# Tuning a minibinder against a DUF4065 protein

Our target is a bacterial DUF4065 domain-containing protein.

Target sequence: MSTAVPPSTIKISGPLTRGDLLLLLYWFSDTNRVPEVVGIQGLSRLTRLSLILGDELGLRRTIDPFFEYHRTPAGGIASADVWSELLALRAYQVLKPLPSDEPMPPEEIEERRYLLEHHIPAHERSHYPLPTYFERDVLTNKGTFFAAKREDQTIQRWIAVFKTTPELNQLPLSDLTARALPLLGAHAAR

Starting binder sequence: MSAEEELARLKDKLMRRFDAAYDEFEASGETDEAEAEFDRRLDEIVREYKRDVAEVRRRAAEQ

Predicted starting complex, target first:
């Protein structure tokens, strides 16, 4: 399940990849002035942040492949691609989950189960564990090096957009959902 | 110096130290031993950066 992903998904030059987007989200979540929690807690939050900022930056049309997103029957937003990339970044040791004894919220469980049932082939499901606890991922020191180098290669207009990450990351999940859902509708022609 | 200027200075220092550590890693032939030393240097650099950032933020919050 956990195998090392080559650093080809994290580059210090060239166009942003979808892995770079996640790395920069984590980087900007740690560096702001807001005295708040470091890292990003949960796949559902990461998924919504990646959609909101990916859309704002125009990356949904310029990165190939970008993440695919699905509206769930319960009204959530889920992406097997974001989950796969999160697991890859953990495997490459650029992210690590912090210890937690907080139970995973029902919304997070339901979105992961939706993906396992509808968007992850049965033969791959063992690669996508359902953890008991609500994990928060943070950059490792290696991850910090790569993120900082990638930011240095990123244009200033995009930096300004990434700097909104801490404020977005502090919103309740329901507010993130409300911001993200219209972006699916626009793509799907309503 | 404002907090924003102090944070920018710390960021520049971080980048210079990262570049130096990476250059040393490449110059050492990228062996397993060089990689371990690179990782140790990154740990030191990031720890000190985070400590300094936290201090800047603490002082700004007291103003």
């Amino acid at each position: 399940m956990s195998t090392a992903v080559p650093p080809s998904t994290i580059k210090i030059s060239g166009p942003l990849t979808r892995g770079d987007l996640l790395l920069l989200l984590y980087w900007f979540s740690d560096t702001n002035r807001v005295p708040e929690v470091v890292g990003i807690q949960g796949l559902s939050r990461l998924t919504r942040l990646s959609l909101i900022l990916g859309d704002e930056l125009g990356l949904r049309r310029t990165i190939d492949p970008f993440f695919e997103y699905h509206r769930t029957p319960a009204g959530g937003i889920a992406s097997a691609d974001v989950w796969s990339e999160l697991l890859a970044l953990r495997a490459y040791q650029v992210l690590k989950p912090l210890p937690s004894d907080e139970p995973m919220p029902p919304e997070e469980i339901e979105e992961r189960r939706y993906l396992l049932e509808h968007h992850i082939p049965a033969h791959e499901r063992s690669h996508y564990p359902l953890p008991t606890y609500f994990e928060r991922d943070v950059l490792t020191n290696k991850g910090t090096f790569f993120a900082a180098k990638r930011e240095d290669q990123t244009i200033q207009r995009w930096i300004a957009v990434f700097k909104t990450t801490p404020e977005l990351n502090q919103l309740p999940l329901s507010d993130l959902t409300a911001r993200a859902l219209p972006l699916l509708g626009a793509h799907a022609a309503r | 110096m404002s907090a924003e200027e102090e944070l920018a200075r710390l960021k520049d220092k971080l980048m210079r130290r990262f570049d130096a550590a990476y250059d040393e890693f490449e110059a050492s032939g990228e062996t397993d031993e060089a990689e371990a030393e690179f990782d140790r240097r990154l740990d030191e650099i990031v720890r000190e950066y985070k400590r300094d950032v936290a201090e800047v933020r603490r002082r700004a919050a007291e103003q």

Every structure and effect we discuss comes from computational prediction, and none has been confirmed at the bench.

## The two binder helices and their surroundings

We begin with Y49M. Tyr49 sits on the binder's second helix and has no lasting contact with the target. Probably, this mutation leaves the binder holding the target less tightly. The methionine does reach the target's Val34 and Pro35, and the binder's Val46 and Lys50 also settle against Pro35. Those additions don't explain the loss, though giving up an aromatic ring may matter. The starting design remains our template, the best design so far, on which we build the next round.

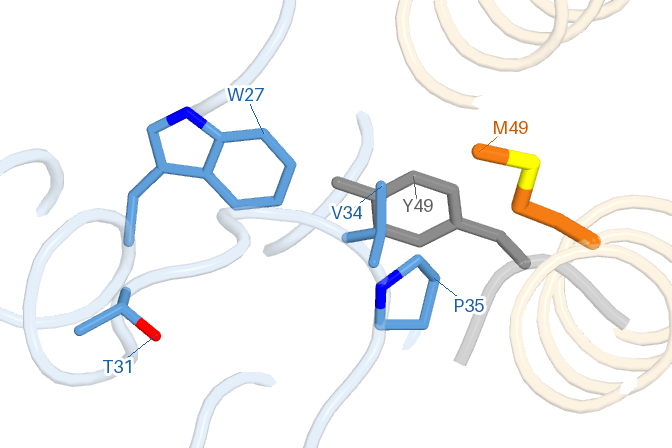
Y49M beside the target's Trp27, Thr31, Val34 and Pro35, with the old side chain in gray, the new one in orange and target residues in blue. The close-ups each come from a single predicted structure, whose polar contacts are dashed; the text follows the consensus of the predictions, so the two can differ.

Round two is M15K, on the first helix, where Met15 rests against the target's Ala148, Lys149 and Asp152. Under this mutation, the interface is predicted to become stronger. Lys15 forms salt bridges with the target's Glu151 and Asp152, and a positive charge plausibly suits that acidic pair better than a neutral methionine does. Elsewhere, the binder's Leu7 meets Asn32 as its Arg57 lets go of it, and Leu14 meets Trp27. Its Asp19 also comes close to the like-charged Asp152. M15K goes into the template.

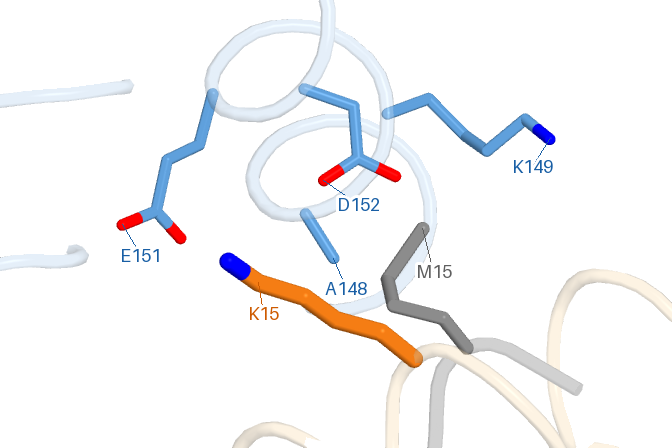
M15K with the target's Ala148, Lys149, Glu151 and Asp152.

We stay at that position for K15R, replacing the lysine that bridges to the acidic pair. If this mutation is made, binding is likely to be poorer. Arginine keeps both salt bridges and leans on Asp152, while the binder gains contacts with the target's Ser2, Thr3 and Ala4. Nothing there accounts for the decline. Perhaps the broad guanidinium group fits less comfortably than lysine's small amine. Charge alone seems not to be enough, and we keep Lys15.

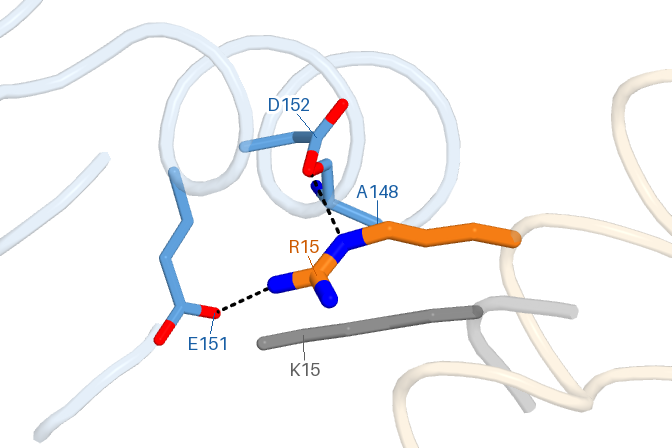
K15R with the target's Ala148, Glu151 and Asp152.

Round four is A20V, at a first-helix alanine that makes no steady contact with the target. The binding outlook is likely neutral. Valine makes none either, so its extra bulk presumably has nothing on the target to act on. The template stays as it is.

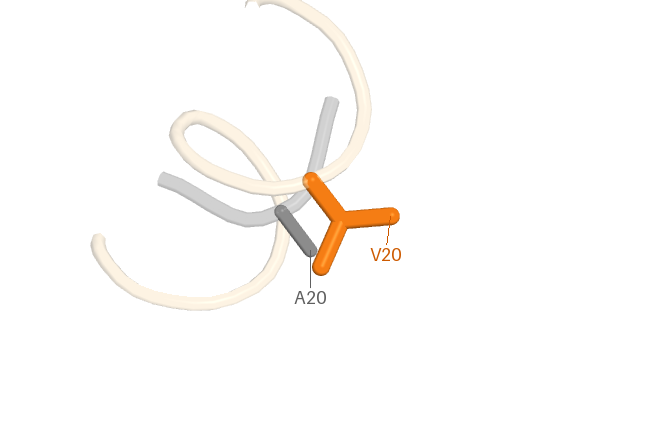
A20V, with no target residue near enough to be drawn.

Next comes E30R, a charge reversal in the loop between the binder's helices, where Glu30 has no regular partner on the target. Probably, the binder holds on just as tightly. Arg30 only grazes the target's Val5, and although the binder's Glu35 gains hydrogen bonds to Thr3, no net benefit appears. This loop position seems too peripheral for its charge to count, and Glu30 stays.

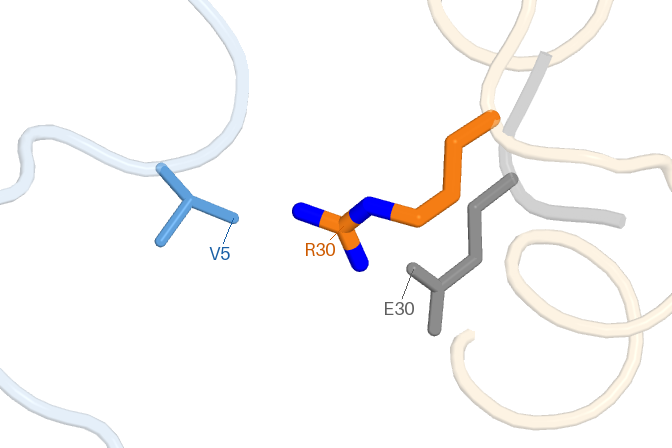
E30R near the target's Val5.

## Around the target's Trp27

Round six pairs two mutations, K11A/V46T. The binder's Lys11 lies against the target's Trp27, and its Val46 against Asn141 and Thr144. Under this pair, the interface is expected to become much weaker. The prediction can no longer place the binder reliably, so we have no new contacts to read. Alanine removes the long chain that covered the tryptophan, and threonine puts a hydroxyl where a methyl group was. Either could be costly, and we cannot separate them. Neither is kept.

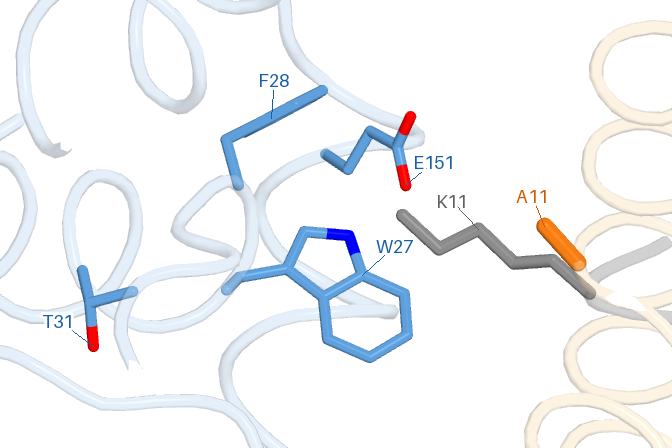
K11A with the target's Trp27, Phe28, Thr31 and Glu151.

Now we return to the binder's Tyr49, still without a steady partner on the target, and try Y49W. If we make this mutation, binding is likely to be better. Trp49 reaches the target's Trp27, while the binder's Arg57 and Ala61 come to rest on Val34. Think back to methionine, which also gained contacts from this position but fared worse than tyrosine. A large aromatic side chain may be what suits the space beside Trp27. The template now carries M15K/Y49W.

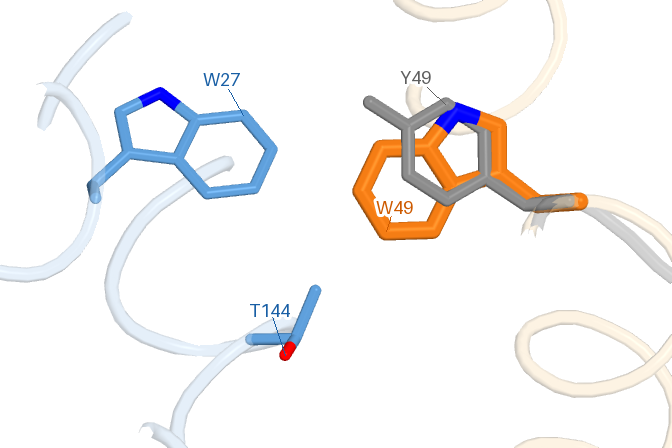
Y49W with the target's Trp27 and Thr144.

## Around the target's Phe145

Round eight is F18L/L42F. The binder's Phe18 sits against the target's Thr144, Phe145 and Ala148, and Leu42 meets Phe145 from the other helix. The binding outlook here is likely negative, and strongly so. No trustworthy arrangement of the complex emerges. Notice that we have only traded a leucine and a phenylalanine between positions, leaving the composition unchanged. That suggests the patch depends on where each shape sits, though we cannot say which mutation does the damage. We keep the template.

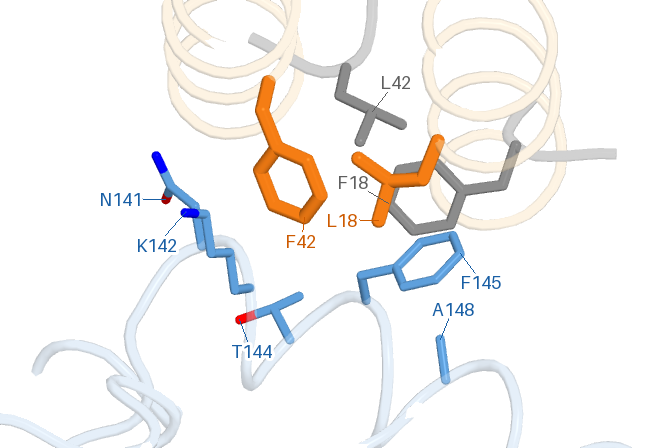
F18L/L42F with the target's Asn141, Lys142, Thr144, Phe145 and Ala148.

Then F38Y adds a hydroxyl to a second-helix ring that also rests on the target's Phe145. Probably, this leaves the binder gripping far less tightly. Tyr38 only brushes Phe145, and the whole binder shifts. Its Lys15 picks up Ala148, but Tyr22 loses Phe145 and Leu7 loses Asn32. A reasonable reading is that this nonpolar cluster has neither room nor a partner for the hydroxyl. Phe38 stays.

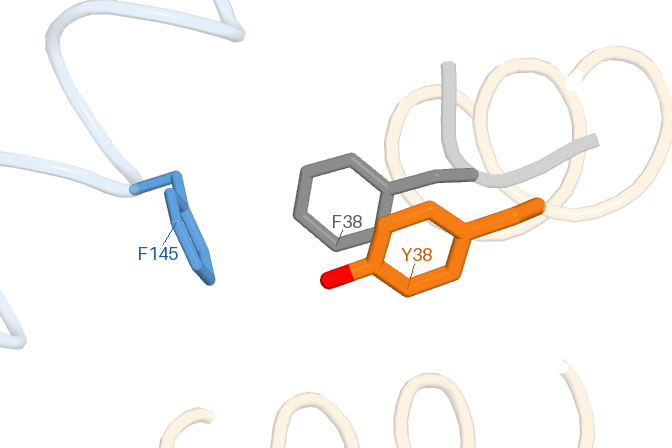
F38Y next to the target's Phe145.

Round ten is F18W on its own, enlarging the ring that lies across the target's Thr144, Phe145 and Ala148. Under this mutation, the modelled interface becomes much weaker. Once again the binder finds no dependable placement. With a single mutation, we can attribute the loss to position 18. The indole is probably too large for a site that fits phenylalanine closely, so we retain Phe18.

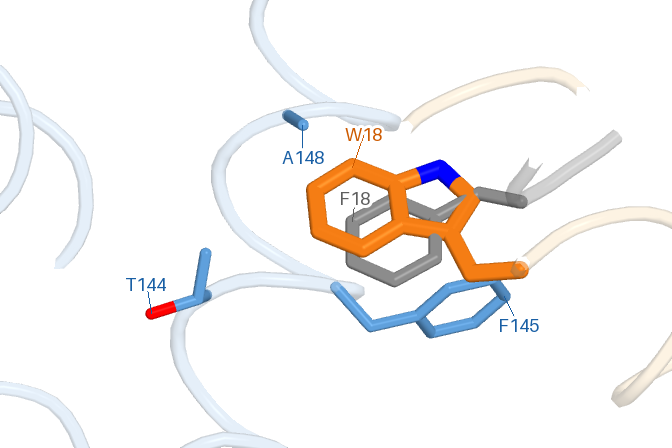
F18W with the target's Thr144, Phe145 and Ala148.

With F18T/Y22W we replace that same phenylalanine along with the binder's Tyr22, which touches the target's Ile12 and Phe145. If both mutations are made, binding is likely to be far poorer. Thr18 still reaches Phe145 but gives up Thr144 and Ala148, and Trp22 keeps Phe145 but loses Ile12. Threonine may leave a gap that the bigger neighboring ring cannot fill, although the tryptophan could be harmful itself. The template is unchanged.

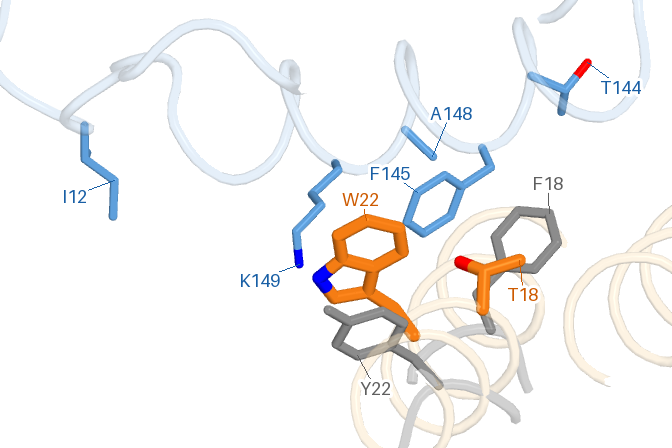
F18T/Y22W with the target's Ile12, Thr144, Phe145, Ala148 and Lys149.

## The rim of the interface

Round twelve is L7F/D43E. The binder's Leu7 touches Asn32 in a target loop, and its Asp43 donates or accepts a hydrogen bond with the target's Asn141. The binding outlook is likely positive. Phe7 stays against Asn32, Glu43 makes only glancing contact with Asn141, and the binder moves into a somewhat different position. Its Arg57 loses a salt bridge to the target's Glu36, and Ala61 leaves Val34. These contacts offer no clear reason for the gain, which may come from the overall reseating. Both mutations join the template.

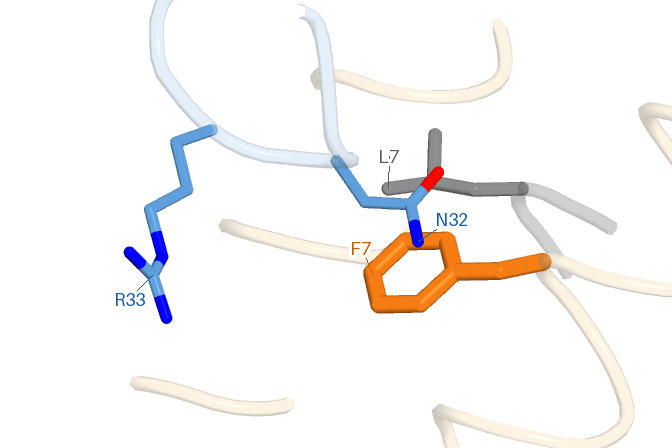
L7F with the target's Asn32 and Arg33.

Next, F7L/R41Q restores leucine in place of the ring that touches the target's Asn32, and replaces a second-helix arginine with no steady target contact. Probably, the binder remains bound just as tightly. Leu7 only skims Asn32, and Gln41 stays out of contact. This hints that the previous gain owes more to Glu43 than to Phe7, but with R41Q present we can't be sure. The template keeps Phe7 and Arg41.

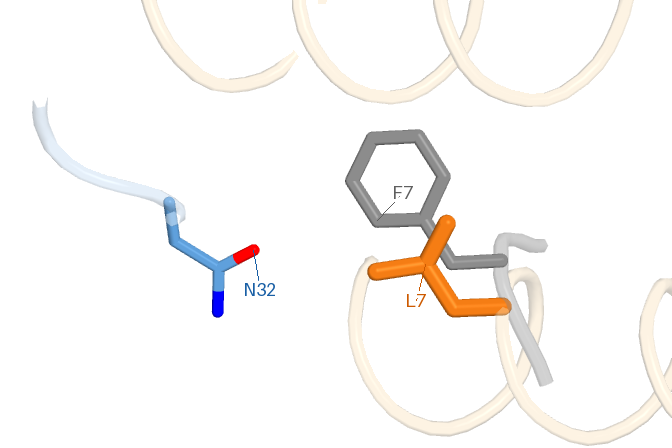
F7L beside the target's Asn32.

Round fourteen tries E30R again on the updated template, where the loop's Glu30 is still unengaged. Under this mutation, the interface is expected to be neither stronger nor weaker. As before, arginine makes just a faint contact with the target's Val5. Seeing this in two backgrounds supports the idea that the position contributes little. We leave it as glutamate.

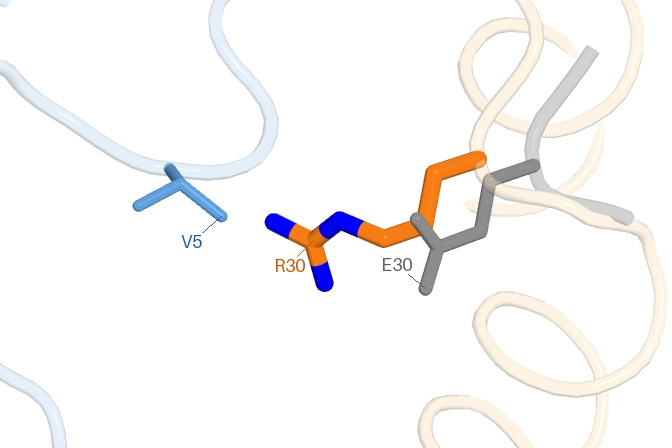
E30R alongside the target's Val5.

Now consider Y22W/E35Q. The binder's Tyr22 rests on the target's Phe145, while Glu35 sits against Ser2 and hydrogen-bonds to it and to the backbone of Thr3. If we make this pair, binding is likely to be much poorer. Trp22 touches Ala4 as well as Phe145. Gln35 lies against Ser2 and Thr3, but the hydrogen bonds are gone. The carboxylate may be needed to hold the target's N-terminus, or tryptophan may crowd the aromatic cluster. Y22W appears in two heavy losses but never alone, so the cause remains open. We adopt neither.

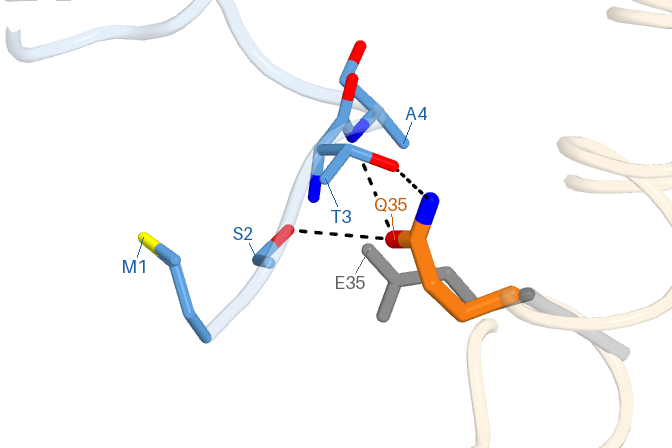
E35Q with the target's Met1, Ser2, Thr3 and Ala4.

Round sixteen is E44I, at a second-helix glutamate with no lasting target contact. The binding outlook is likely neutral. Isoleucine doesn't engage the target either, which presumably explains why such a big chemical change matters so little. The template stands.

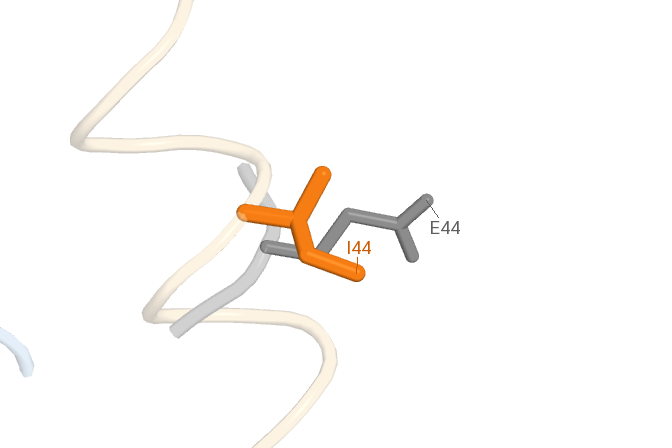
E44I, with no target residue close enough to appear.

## What this target wants

The best design carries L7F/M15K/D43E/Y49W. It is predicted to bind far better than the starting design, and its interface is modelled with confidence.

Final binder sequence: MSAEEEFARLKDKLKRRFDAAYDEFEASGETDEAEAEFDRRLEEIVREWKRDVAEVRRRAAEQ

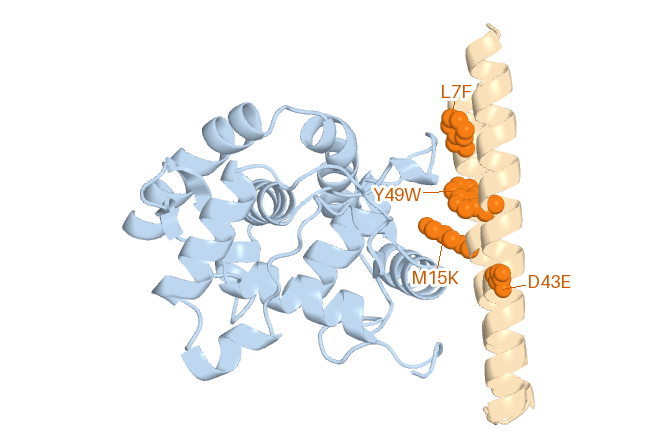
The final complex, with the target in pale blue, the binder in pale orange and the side chains that differ from the start as orange spheres.

Above all, the predictions favor a closely fitted cluster around the target's Phe145, made from the binder's Phe18, Tyr22, Phe38 and Leu42, with Val46 nearby against Asn141 and Thr144. Keep phenylalanine at 18 and 38, since tryptophan at the first or tyrosine at the second is enough for a large predicted loss. The case for Lys11, Tyr22, Glu35, Leu42 and Val46 rests on their contacts and on paired mutations, so it is less direct.

Around that core, the predictions favor complementary polar groups. Lysine at binder position 15, in preference to methionine or arginine, faces the target's Glu151 and Asp152. The binder's Lys11 pairs with Glu151 and joins Leu14 against Trp27, Asp19 pairs with Lys149, and Glu35 and Asp39 hydrogen-bond to the target's N-terminus.

They also favor tryptophan at binder position 49 and, tentatively, glutamate at 43, although neither holds a steady target contact in the final model. Positions 7, 20, 30, 41 and 44 appear tolerant of the substitutions tried. What the predictions warn against is reshaping the cluster around Phe145, or assuming that extra contacts must mean tighter binding.